Side-chain swaps in a nanobody against a streptococcal phage integrase domain

The target was a phage integrase N-terminal SAM-like domain-containing protein from Streptococcus, possibly one domain of it: MGSIKSIPSLLKRVGGSLTIICNYFRKECIMPRKRNSLKHDLFIAASKNITNNRTRTSYKRAITRFTKWAKEHNIKKKSDITEEVIQLYQLDLNDDPKQYSVATIHTYLAPICKAVDINMNID

The starting binder was a 122-residue nanobody (VHH): QVQLQESGGGLVQAGGSLRLSCAAAGRKYDRYAMGWFRQAPGKEREFVGTMSVLEGDTYYADSVKGRFIISRDNAKNTVYLQMNSLKPEDTAVYYCAAALIPRYDADEYDYWGQGTQVTVSS

Predicted complex (target, then binder):
Amino acid sequence: MGSIKSIPSLLKRVGGSLTIICNYFRKECIMPRKRNSLKHDLFIAASKNITNNRTRTSYKRAITRFTKWAKEHNIKKKSDITEEVIQLYQLDLNDDPKQYSVATIHTYLAPICKAVDINMNID
Amino acid sequence: QVQLQESGGGLVQAGGSLRLSCAAAGRKYDRYAMGWFRQAPGKEREFVGTMSVLEGDTYYADSVKGRFIISRDNAKNTVYLQMNSLKPEDTAVYYCAAALIPRYDADEYDYWGQGTQVTVSS
Repeated sequence: MGSIKSIPSLLKRVGGSLTIICNYFRKECIMPRKRNSLKHDLFIAASKNITNNRTRTSYKRAITRFTKWAKEHNIKKKSDITEEVIQLYQLDLNDDPKQYSVATIHTYLAPICKAVDINMNID
Repeated sequence: QVQLQESGGGLVQAGGSLRLSCAAAGRKYDRYAMGWFRQAPGKEREFVGTMSVLEGDTYYADSVKGRFIISRDNAKNTVYLQMNSLKPEDTAVYYCAAALIPRYDADEYDYWGQGTQVTVSS
């Protein structure tokens, strides 16, 4: 925060976004908590108690692919991820030009299911 | 791209029934939740109801709940809106829309039909 020019607005909305409110004169600067991305939230949830670096790297890859797809479909938070969303994602994996094996599809789906606590049979 | 085409609109007397159809085509059209919206003259587009893709769960606006029924025929790639016990305030242009999951806000729907007029006379 470089300089504070004037008494800041209480709340400002541009295109549906909220902006930071800072009350410089009272030396109170209330920075909103940085919202964690869906990718970050899913990774933290899926990797709880996982210390193996190879597994954590695999989880990061799976979650990255999922969140790219999720962004294209306006799925922005963990609560949006239902069993139906995961089933639709499985169809997307099945359509991938790389023609993933069943084992690879399991590798992509498992961290997502773990992160949102949904038990799904892939076969 | 998903393409949507509504049909079945028309003039009907109060208390009557009408069935709208929304035919879907295009790439992966069967991966989308289908919804219905309506817009009366001078008003904003309002949510009517929607149906989820795989489970077929339906969700309705309070103003139509119990009178309108959404159904689908996967063989014809078509979603229907059965409108019963119609009232003059149901007069509007009805739009079919598609999104991955059921949504209540029109801004969250990715694809839209061109609309079909429904007029309910007294």

The site was a largely helical, acidic surface of the target, with Asp80, Glu84 and Asp95 around a nonpolar patch that included Trp69, Ile75, Leu88 and Leu91. The nanobody met it with Lys28 and Arg31 of CDR1, residues 53 to 55 of CDR2, and Leu100 and Arg103 of CDR3. Numbering is sequential along each chain and follows no antibody scheme.

All structures and binding outcomes here came from computation, and none was measured. Each variant was compared with the parent, the best design up to that point.

1. R31N with R103K gave weaker predicted binding. In the parent, Arg31 lay against target Leu91 and formed a salt bridge with Asp95, while Arg103 paired with target Asp80 and hydrogen-bonded to the Asn74 backbone. Asparagine has no charge, and lysine offers fewer hydrogen bonds than arginine. Either loss could have mattered, but the variant could not be placed reliably.

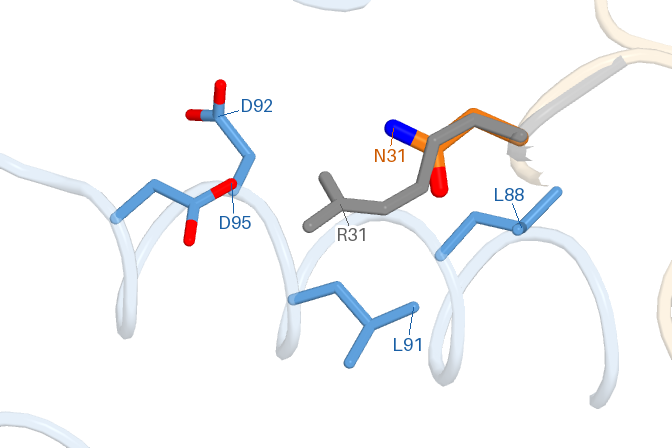
R31N laid onto the parent's pose, with the old side chain gray, the new one orange, and target Leu88, Leu91, Asp92 and Asp95 blue. Dashes in these pictures mark polar contacts in a single prediction; the description keeps to bonds found in a majority of the models.

2. R31E alone also weakened predicted binding. The swap put a negative charge where the binder had formed a salt bridge with target Asp95. No dependable pose emerged, so repulsion from that aspartate and nearby Asp92 was a likely but unconfirmed cause.

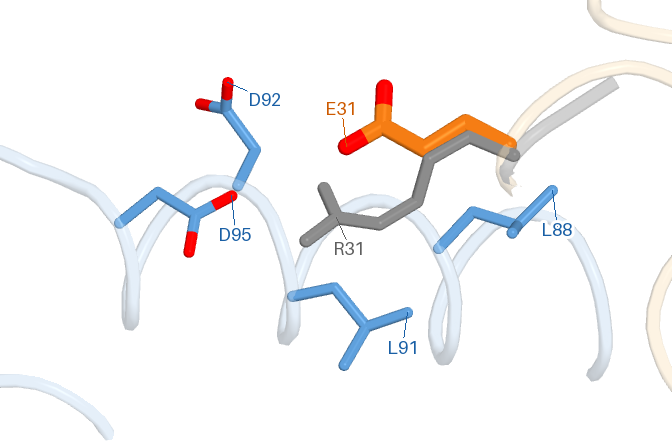
R31E laid onto the parent's pose beside target Leu91, Asp92 and Asp95.

3. With R31W, V53H and L54Y together, predicted binding was weaker. The parent's Val53 and Leu54 both packed against target Leu88 and made backbone hydrogen bonds to Glu84. The variant put rings at both positions and removed the charge at 31. Its pose was uncertain, and the effects could not be separated.

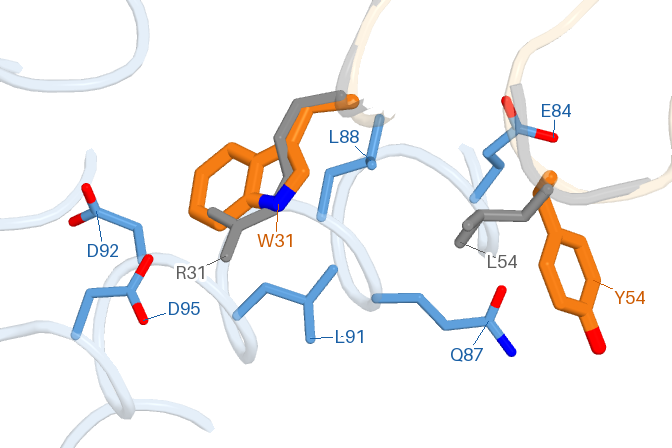
L54Y and R31W laid onto the parent's pose near target Glu84, Gln87, Leu88, Leu91 and Asp95.

4. V53Y, E55N and A106S left predicted binding about the same. Tyr53 still touched target Leu88, and Asn55 removed a negative charge from beside target Glu84, but binder residues 53 to 55 all lost their backbone hydrogen bonds to that glutamate. The binder's Ser52 bonded to it instead, and Ile101 packed against Glu84 and Val85. Position 106 made no lasting contact before or after. Gains and losses may have cancelled, and the parent was retained.

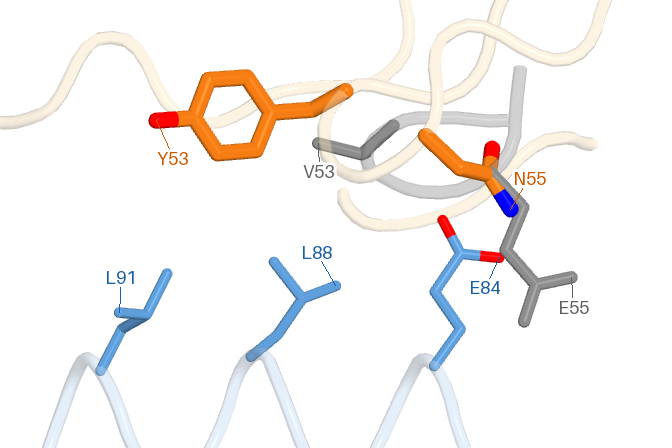
V53Y and E55N near target Glu84, Leu88 and Leu91.

5. Predicted binding was weaker with L100N. In the parent, this CDR3 leucine nestled among target Trp69, His73, Ile75 and Leu88. A small amide would probably fill that space poorly, though the variant gave no trustworthy pose in which to check.

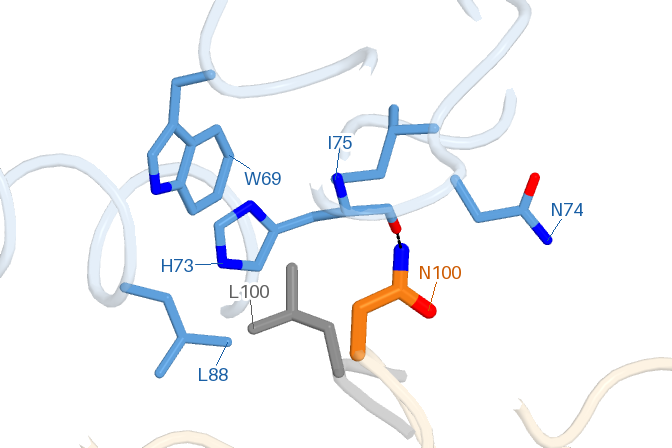
L100N by target Trp69, His73, Ile75 and Leu88.

6. The CDR3 swaps L100V, I101L and D110S produced weaker predicted binding. The parent's Ile101 only grazed target Asp80 and Val85, and its Asp110 only brushed Asn74. Shortening the well-packed Leu100 was therefore a plausible cause, but it was not isolated and the pose was unresolved.

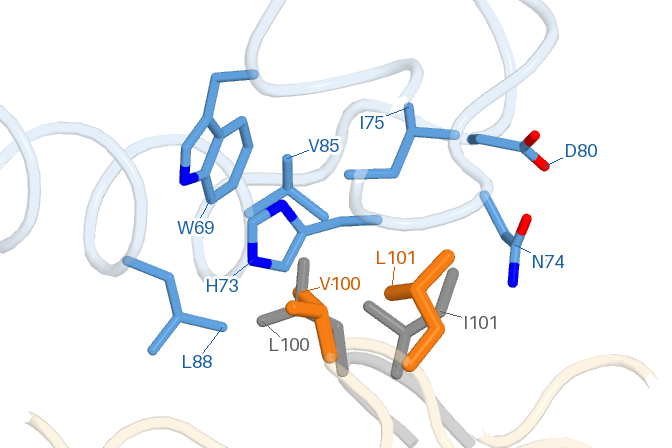
L100V and I101L near target Trp69, His73, Ile75, Asp80, Val85 and Leu88.

7. R31W, this time alone, weakened predicted binding. Tryptophan could in principle cover target Leu91, but it cannot form a salt bridge with Asp95, and no reliable pose was found. Together with R31E, this suggested that the position needed arginine's charge and flexible reach.

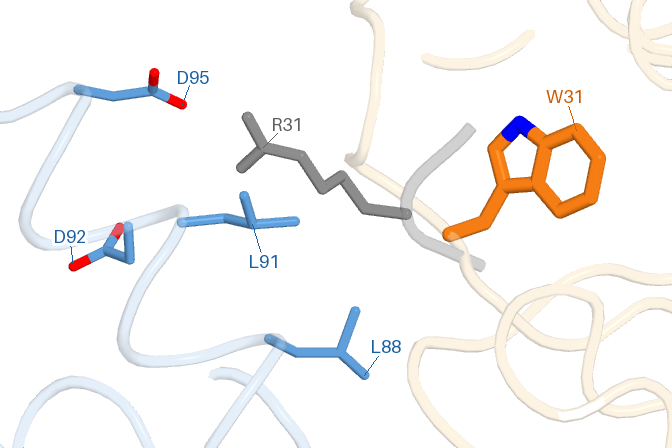
R31W laid onto the parent's pose beside target Leu88, Leu91, Asp92 and Asp95.

8. For E55D, L100Y and D110E, predicted binding was essentially unchanged. Tyr100 kept the packing against target Trp69, His73 and Leu88, lost Ile75 and added a hydrogen bond to Asp92. Asp55 kept both the backbone bond and the like charge beside target Glu84, while Glu110 made no steady contact. Elsewhere in the binder, Lys28 moved from Asp95 to Asp92, Arg31 also engaged Asp92, and Ile101 settled against Asp80. The site seemed able to hold a ring at 100, but these swaps were not kept.

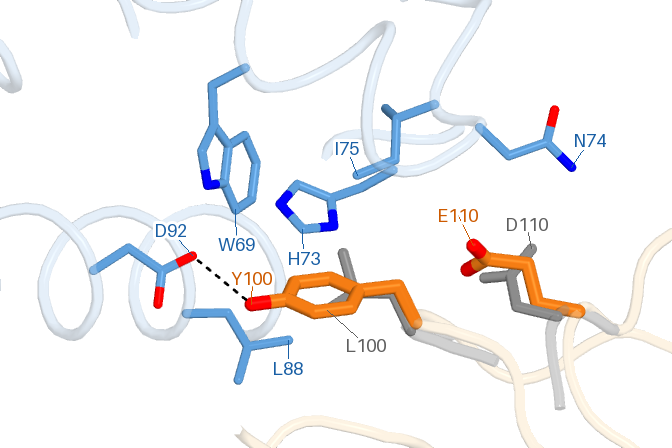
L100Y and D110E with target Trp69, His73, Asn74, Leu88 and Asp92.

9. K28N made predicted binding weaker. The parent's Lys28 formed a salt bridge with target Asp95, which a short, neutral asparagine cannot do. That loss was the simplest explanation, although the variant's placement was uncertain.

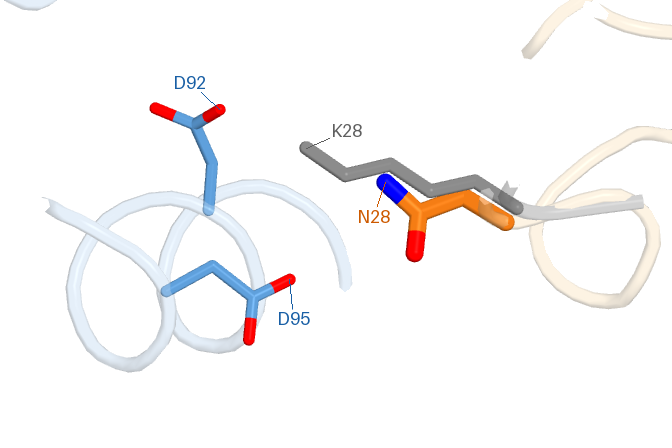
K28N near target Asp92 and Asp95.

10. Combining R31E and R103K gave weaker predicted binding, again without a dependable pose. Both swaps replaced arginines that had paired with target aspartates, Asp95 and Asp80 respectively. Since R31E was unfavorable by itself, the variant said little about lysine at 103.

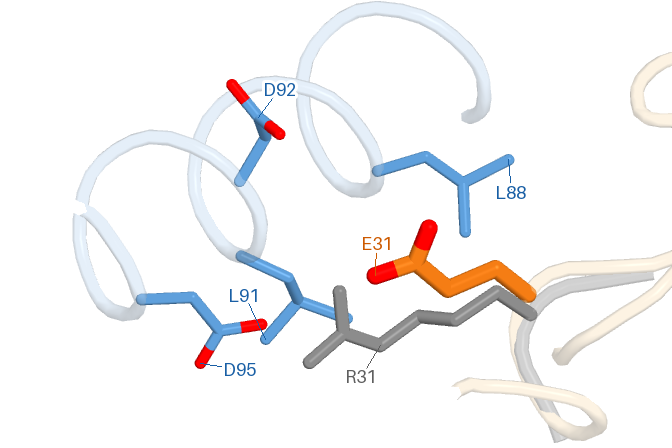
R31E laid onto the parent's pose near target Leu88, Leu91, Asp92 and Asp95.

11. With V53A and L100F, predicted binding was much stronger. Phe100 touched the same four target residues as leucine had (Trp69, His73, Ile75 and Leu88), presumably over a broader surface. Ala53 gave up its packing on Leu88 but kept the backbone bond to Glu84. The binder's Arg31 now reached Leu88, Ser52 hydrogen-bonded to Glu84, and Ile101 packed against Asp80. Both swaps were carried forward in the new parent.

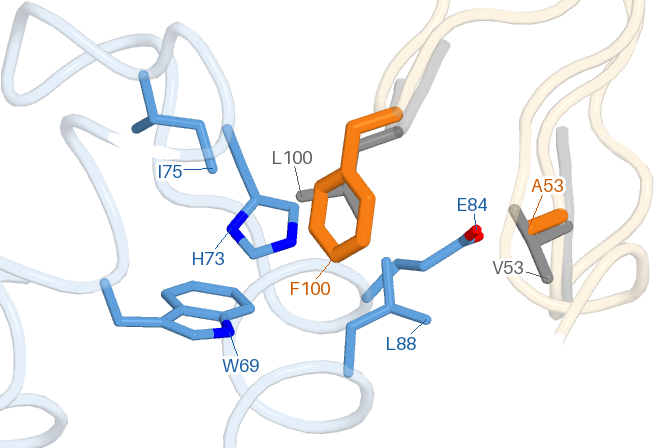
L100F and V53A with target Trp69, His73, Ile75, Glu84 and Leu88.

12. A53H made predicted binding much weaker. Ala53 had held target Glu84 through its backbone, and the histidine variant could not be placed with confidence. A ring may have disturbed the close fit of CDR2. Size alone was an incomplete explanation, since tyrosine had been accommodated in variant 4, albeit with other swaps and a different bonding pattern.

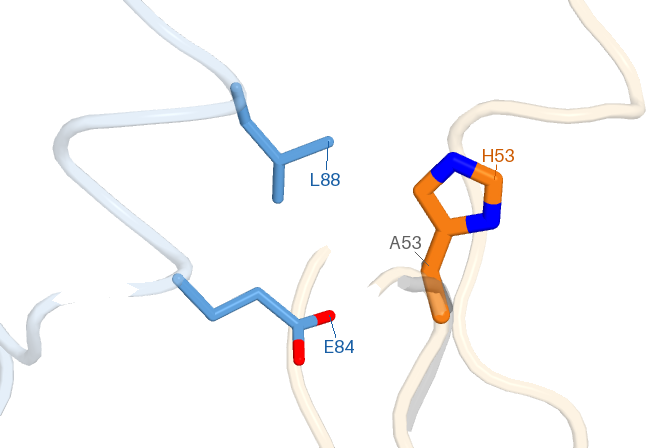
A53H laid onto the parent's pose beside target Glu84 and Leu88.

13. The reversion F100L weakened predicted binding. Leucine still touched target Trp69, His73, Ile75 and Leu88, so the identity of the partners did not explain the difference. The larger, flat ring probably fitted them better. This single swap showed that Phe100 contributed to the modelled gain in variant 11, and it stayed in the parent.

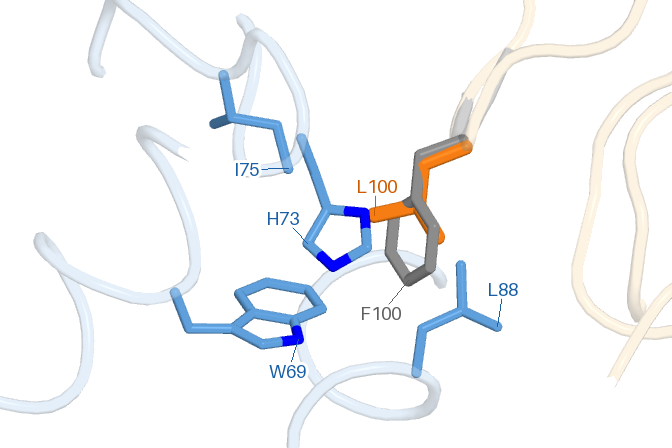
F100L among target Trp69, His73, Ile75 and Leu88, with the old binder laid onto the new pose.

14. Predicted binding was far weaker with K28N, L54V and E55S, and the pose shifted. Asn28 lost the salt bridge to target Asp95. Val54 kept its contacts with Glu84 and Leu88 but no longer reached Gln87. Ser55 hydrogen-bonded to Glu84 without the packing that glutamate had provided. K28N had already been unfavorable alone, but each swap's share here was unknown.

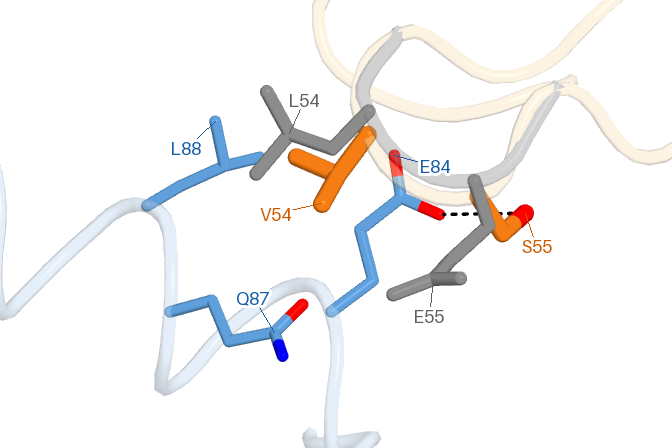
L54V and E55S near target Glu84, Gln87 and Leu88, with the old binder laid onto the new pose.

15. E55R gave stronger predicted binding. Like the glutamate before it, Arg55 packed against target Glu84 and bonded to it through the backbone, but it also formed a salt bridge with Glu83. Reversing the charge beside two target glutamates probably turned a mismatch into an attraction. This variant became the parent.

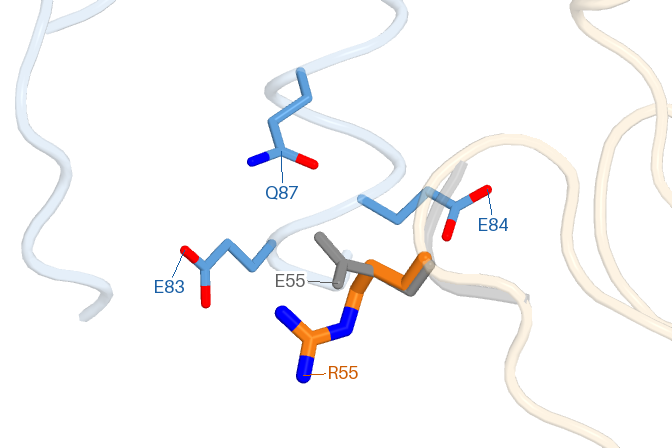
E55R beside target Glu83, Glu84 and Gln87.

16. Y32R, F100H and E108W together strengthened predicted binding. Trp108 packed against Asn74 and Lys76 in the target's loop, where glutamate had made no steady contact. His100 kept only target His73 of phenylalanine's four partners. Position 32 had no stable contact either way, though arginine's charge may have suited the acidic surface. The binder's Lys28 switched from Asp95 to Asp92, and Arg31 added a salt bridge to Asp92. The new loop contact might have offset the reduced packing at 100, but no swap was isolated. All three were kept.

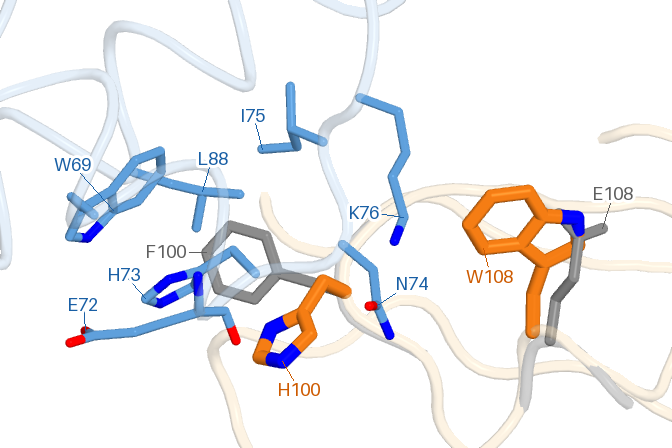
F100H and E108W with target Trp69, His73, Asn74, Ile75, Lys76 and Leu88.

Variant 16 was the best design overall, carrying Y32R, V53A, E55R, F100H and E108W. Its interface was modelled with confidence, and its predicted binding was much stronger than that of the start.

Final sequence: QVQLQESGGGLVQAGGSLRLSCAAAGRKYDRRAMGWFRQAPGKEREFVGTMSALRGDTYYADSVKGRFIISRDNAKNTVYLQMNSLKPEDTAVYYCAAAHIPRYDADWYDYWGQGTQVTVSS

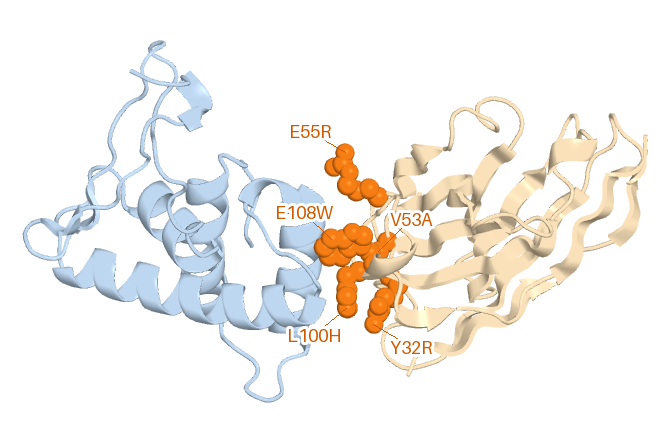
The whole final complex, with the target pale blue, the binder pale orange and the side chains that differ from the start as orange spheres.

The predictions favored a binder that met this target's acids with long, positive side chains: Lys28 and Arg31 at Asp92 and Asp95, and Arg55 at Glu83. Arg103 paired with Asp80 at both start and finish, although it was never changed alone. In CDR2, the best design held target Glu84 through Ser52 and the backbone of residues 53 to 55, with a small alanine at 53 and Leu54 lying across Gln87, Leu88 and Leu91.

In CDR3, the predictions favored a ring at 100. Phenylalanine outperformed leucine directly, whereas histidine and the loop-packing Trp108 were supported only as part of a combination. The changes to avoid, on this modelled evidence, were removing the positive charge at 28 or 31, leaving an acid at 55, and placing histidine at 53 or asparagine at 100.